Biochemist: The target is an Asp23/Gls24 family envelope stress response protein from Eubacteriales.

Target sequence: MSELKQQVKNRYASFIASICNNAIEKTVGISKESNLVKSRIARNMLKDKNVHVYFDDNNIIIDMYVNVDFGISIPEVVCSLQELIKNDVEKETSFSVKQININVTNINL

Starting minibinder sequence: SNISIKLTKEWEEDKTIPTVEVGIDNLVIIVEREYEGDSLKVKLIVQVGPPDDRDETVFDITNEQAEAVLKALLGN

This is the structural model for those sequences.
Amino acid sequence: MSELKQQVKNRYASFIASICNNAIEKTVGISKESNLVKSRIARNMLKDKNVHVYFDDNNIIIDMYVNVDFGISIPEVVCSLQELIKNDVEKETSFSVKQININVTNINL
Amino acid sequence: SNISIKLTKEWEEDKTIPTVEVGIDNLVIIVEREYEGDSLKVKLIVQVGPPDDRDETVFDITNEQAEAVLKALLGN
């Protein structure tokens, strides 16, 4: 069984989550879900909790929660987001993105 | 009505495998795509019922039919 130190995984997971949320900011019509945390203090400690990263050796699976603006083409915009994330993560890290799951939590009116 | 939308993109070798799941209350519609060799297989999966007691029906469809279904559900 491969032994990956938990501290290393936590650092890469946080870094990858920040890449994902930066990609959200670049994508018109999508915003990150922020309703996951109610406490001001917990919010600061749990930023980027809308992104979960799972490691399988050098492959990763990204599971994300987002809101989308009413009236956008969800399939087209989400596809663009997924391709941007894959490109940025693989450019900034040595990991290969195996899968990106985008969960649409709300539609912004 | 409660709507949930999940779009999955998976990269396997030189191919991408997109899956879209749309849930509306006790109705879940899944468009699942899978390569068998160079042939793209597309399934429309319709599930009806509560999460722990759903009935499922599976249709083999064309990718054109899948895009039409997704357009009807998600707009565009």

Structural biologist: All the structures here are predicted, and the effects at the interface are computed rather than measured.

Biochemist: What happens with I5Y and K9Y in the binder?

Structural biologist: The pair is strongly disfavored by the calculation. In the parent's first strand, I5 rests against target V104 and K9 forms a salt bridge with target E83. The variant has no reliable pose. Two bulky rings may fit poorly here, but neither can be blamed alone.

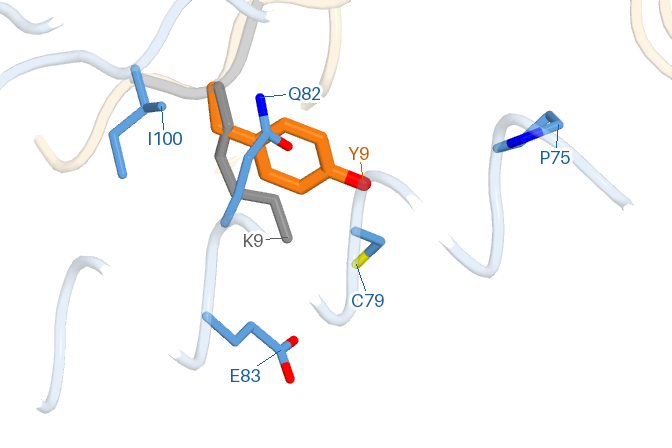
K9Y near target P75, C79, Q82, E83 and I100, with the old side chain gray, the new one orange and target residues blue. Each close-up shows one of several predicted models, with close polar atoms joined by dashes; the text counts only contacts that most of the models share.

Biochemist: And S4T with D14G?

Structural biologist: This variant is computed to be favorable and becomes the parent. Neither position touches the target steadily, before or after, so contacts don't explain it. Threonine may suit the first strand, or glycine the following loop.

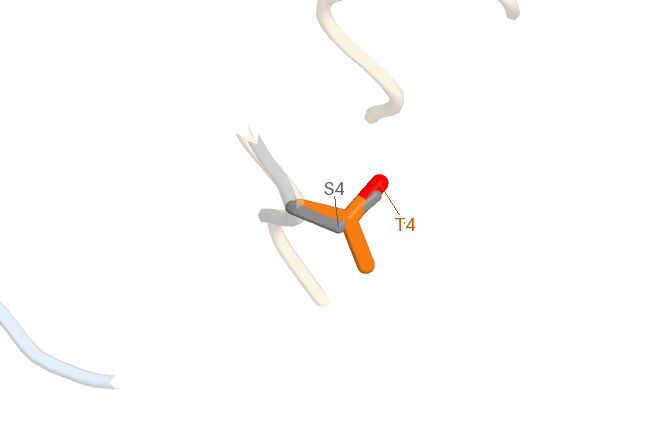
S4T, with no target residue close enough to draw.

Biochemist: What about T8L with K9L?

Structural biologist: They are computed to be highly unfavorable. Binder T8 lies against target Q99 and hydrogen-bonds to N101. Leucine side chains can supply neither that bond nor K9's salt bridge, and no dependable complex is predicted. Which replacement matters more is unresolved.

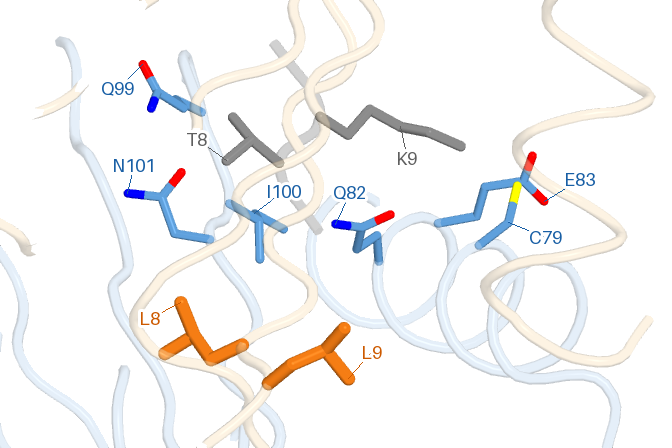
T8L and K9L laid onto the parent's pose, near target Q82, E83, Q99 and N101.

Biochemist: How does K9Y fare alongside W11H?

Structural biologist: The calculation heavily disfavors the pair. Binder W11 spreads across target Q82, K86, V97, Q99 and I100, and the smaller, more polar histidine probably covers that patch poorly. The variant's placement is uncertain, though, as it is with the earlier K9Y pair, so tyrosine could be responsible.

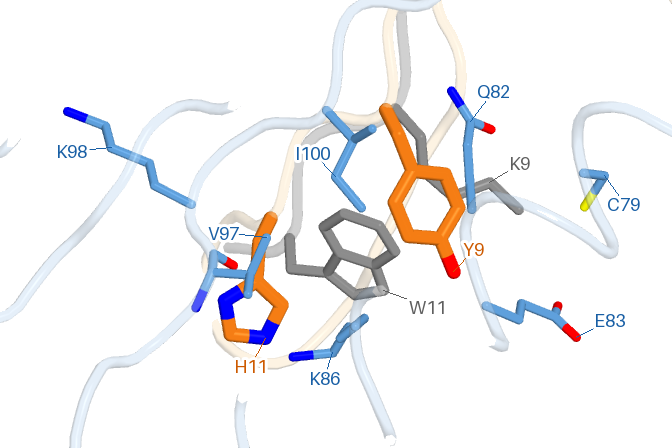
K9Y and W11H near target Q82, E83, K86, V97 and I100.

Biochemist: And I5T together with T8L?

Structural biologist: That combination is computed to be very unfavorable, with no trustworthy pose. Threonine offers target V104 less nonpolar surface than isoleucine does, while leucine lacks a hydroxyl for target N101. Either loss could contribute.

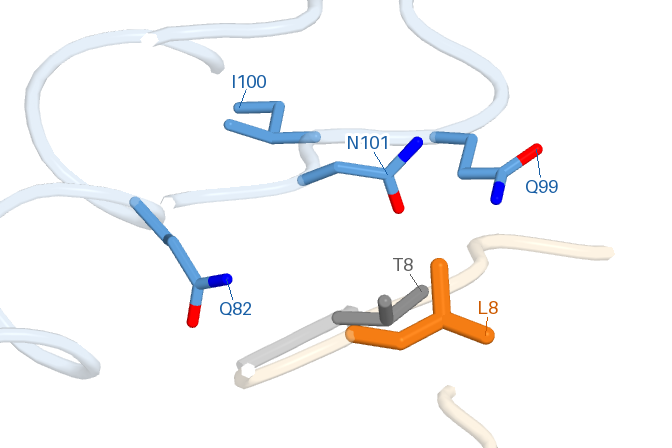
T8L near target Q82, Q99, I100 and N101.

Biochemist: What does L70F do?

Structural biologist: It is sharply disfavored by the calculation. L70, in the binder's helix, makes no steady target contact, yet with phenylalanine the binder cannot be placed reliably. Perhaps the ring disturbs the binder's own packing.

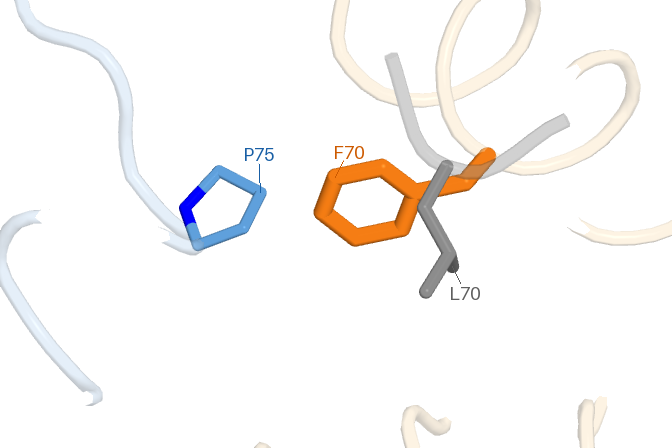
L70F near target P75.

Biochemist: How about T8S?

Structural biologist: It is computed to be roughly neutral, and the parent keeps threonine. Serine retains the hydrogen bond to target N101 but loses the packing against Q99, suggesting that threonine's methyl group matters little.

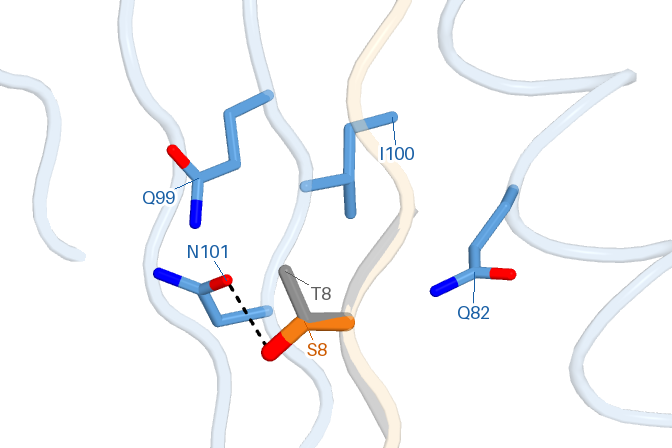
T8S near target Q82, Q99, I100 and N101.

Biochemist: What comes of L74V with N76H?

Structural biologist: The variant is disfavored by the calculation. Binder L74 touches target P75; valine touches both I74 and P75, and binder L7 also reaches P75. At the binder's end, N76 grazes target S73, whereas histidine grazes I72. The added contacts leave the decline unexplained.

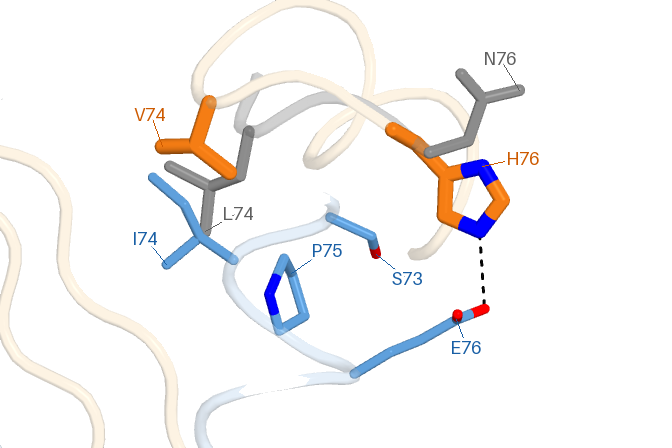
L74V and N76H near target S73, I74, P75 and E76.

Biochemist: And L74E?

Structural biologist: This replacement is computed to be strongly unfavorable, leaving no credible pose. It puts a carboxylate where leucine meets the nonpolar ring of target P75. Shielding that charge from water is probably costly, and nearby target E76 may repel it.

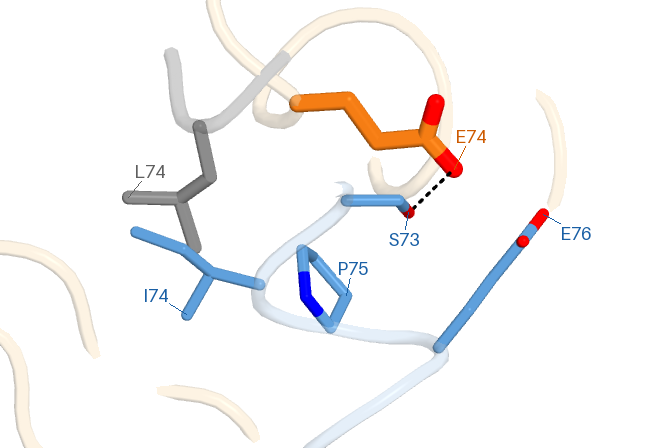
L74E near target S73, I74, P75 and E76.

Biochemist: What about K9M with L74M?

Structural biologist: The calculation favors them, and both carry forward. Binder M9 gives up the salt bridge to target E83 but keeps the packing against Q82 and the backbone hydrogen bond with I100. Binder M74 meets target P75, as leucine does. Methionine resembles lysine in being long and flexible but has no charge to bury, which may help, although this pair alone cannot assign credit.

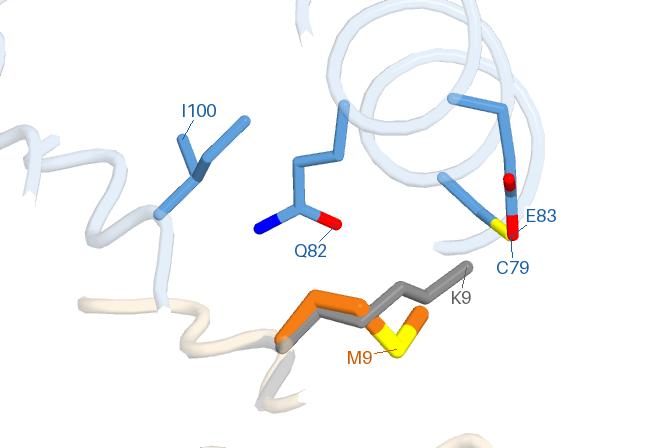
K9M near target C79, Q82, E83 and I100.

Biochemist: What if M74L puts the leucine back?

Structural biologist: That is computed to be favorable, giving a new parent. Leucine touches target I74 as well as P75, so its branched shape may fit better than methionine. K9M is now the only difference from the S4T and D14G variant, so it accounts for the net gain over both steps.

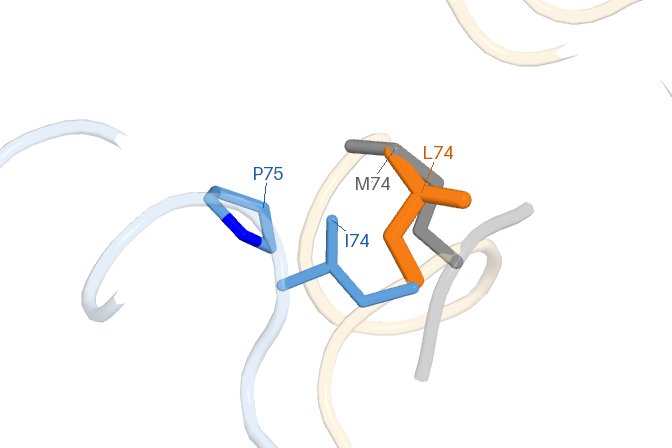
M74L near target I74 and P75.

Biochemist: How do K6E and L70Y do?

Structural biologist: They are disfavored by a wide margin in the calculation. Binder position 6 only brushes target N101, I102 and N103 with either charge, while position 70 goes from skimming target P75 to resting on it. These contacts offer no clear cause. Given L70F, a ring at 70 is suspect, but the charge reversal may also matter.

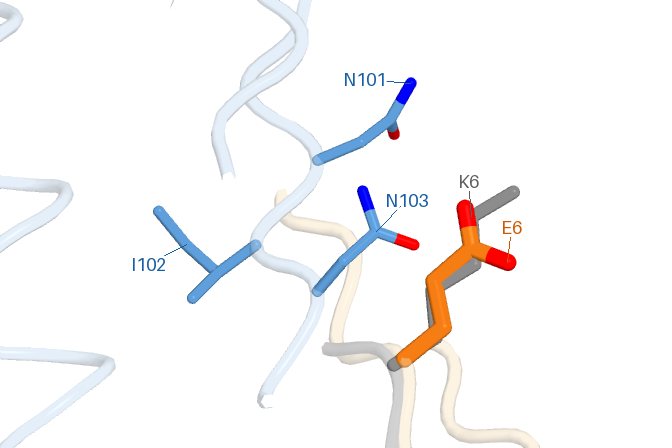
K6E near target N101, I102 and N103.

Biochemist: And P18D?

Structural biologist: It is favored by the calculation and joins the parent. Position 18, in the binder's second strand, has no steady target contact either way, but binder M9 now also reaches target C79. Proline constrains the backbone and lacks an amide hydrogen, so replacing it may let the sheet settle better.

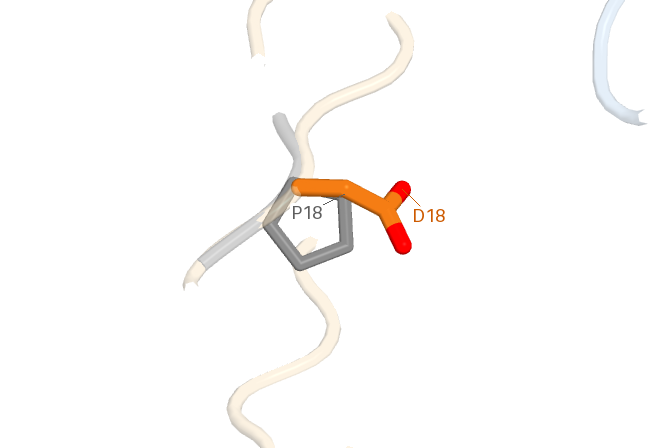
P18D, with no target residue near enough to draw.

Biochemist: What does I5K do?

Structural biologist: The calculation strongly disfavors it and finds no convincing pose. Binder I5 both pairs its backbone with target V104 and packs against that valine. A flexible, charged lysine is probably a poor substitute for a branched, nonpolar residue that suits a strand.

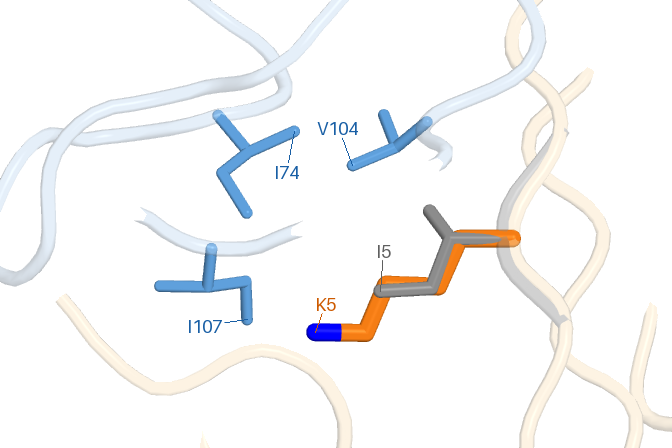
I5K laid onto the parent's pose, near target I74, V104 and I107.

Biochemist: How about E10K?

Structural biologist: The computed result is essentially unchanged, so the parent keeps E10. Both side chains lie against target Q99, suggesting that this contact is indifferent to the sign of the charge.

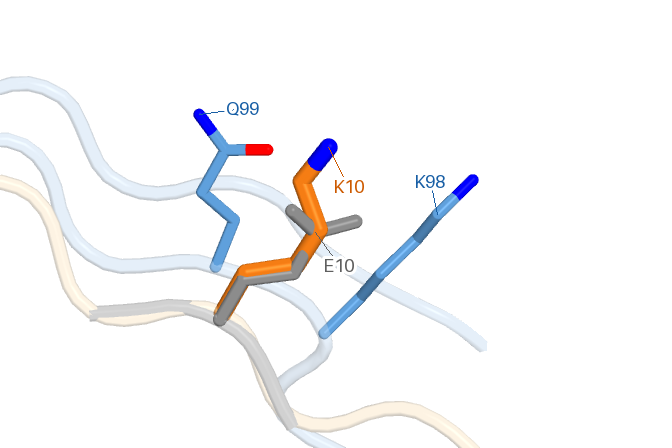
E10K near target K98 and Q99.

Biochemist: And L7Y with M9G?

Structural biologist: Together they are computed to be very unfavorable. Binder L7 nestles against target I74 and V78. Tyrosine adds P75 and V104, but the backbone hydrogen bond to target Q82 disappears, and binder L74 loses P75. Glycine keeps the backbone bond with target I100 while giving up methionine's packing on C79 and Q82. The ring may crowd the binder's helix, and glycine may loosen the strand; their effects cannot be separated.

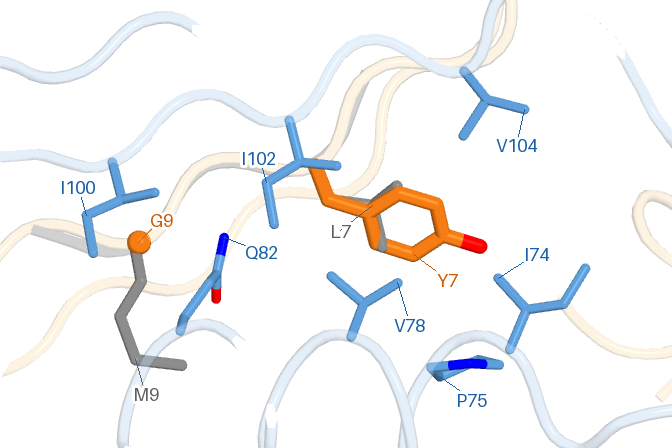
L7Y and M9G near target I74, P75, V78, Q82, I100 and V104.

Biochemist: Which design comes out best overall?

Structural biologist: The one carrying S4T, K9M, D14G and P18D, which is computed to be far more favorable than the start and has a confidently predicted interface.

Final sequence: SNITIKLTMEWEEGKTIDTVEVGIDNLVIIVEREYEGDSLKVKLIVQVGPPDDRDETVFDITNEQAEAVLKALLGN

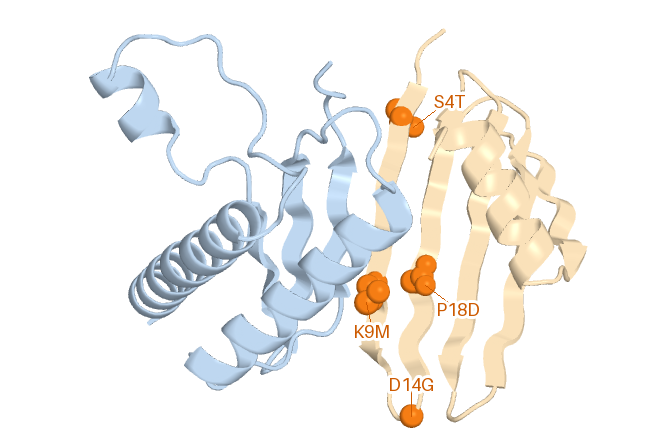
The whole final complex, with the target pale blue, the binder pale orange and side chains that differ from the start as orange spheres.

Biochemist: So what does this target want from a binder?

Structural biologist: The predictions favor a strand that pairs with the target's own, with backbone hydrogen bonds from binder positions 5, 7, 9 and 11 to target V104, I102, I100 and K98, respectively. The same positions carry nonpolar side chains: isoleucine at 5 against target V104, leucine at 7 against I74 and V78, methionine rather than lysine at 9 against C79 and Q82, and tryptophan at 11 spanning the target's helix and strand.

Between them, binder position 8 accepts threonine or serine, each hydrogen-bonding to target N101, and position 10 tolerates either charge. In the binder's helix, leucine at 74 is preferred against target P75. Replacements away from the interface can help too, as P18D does.

The predictions argue against lysine at 5, glutamate at 74 and phenylalanine at 70. Tyrosine at 5, 7, 9 or 70, leucine at 8, glycine at 9 and histidine at 11 also warrant caution, though each is disfavored only as part of a pair.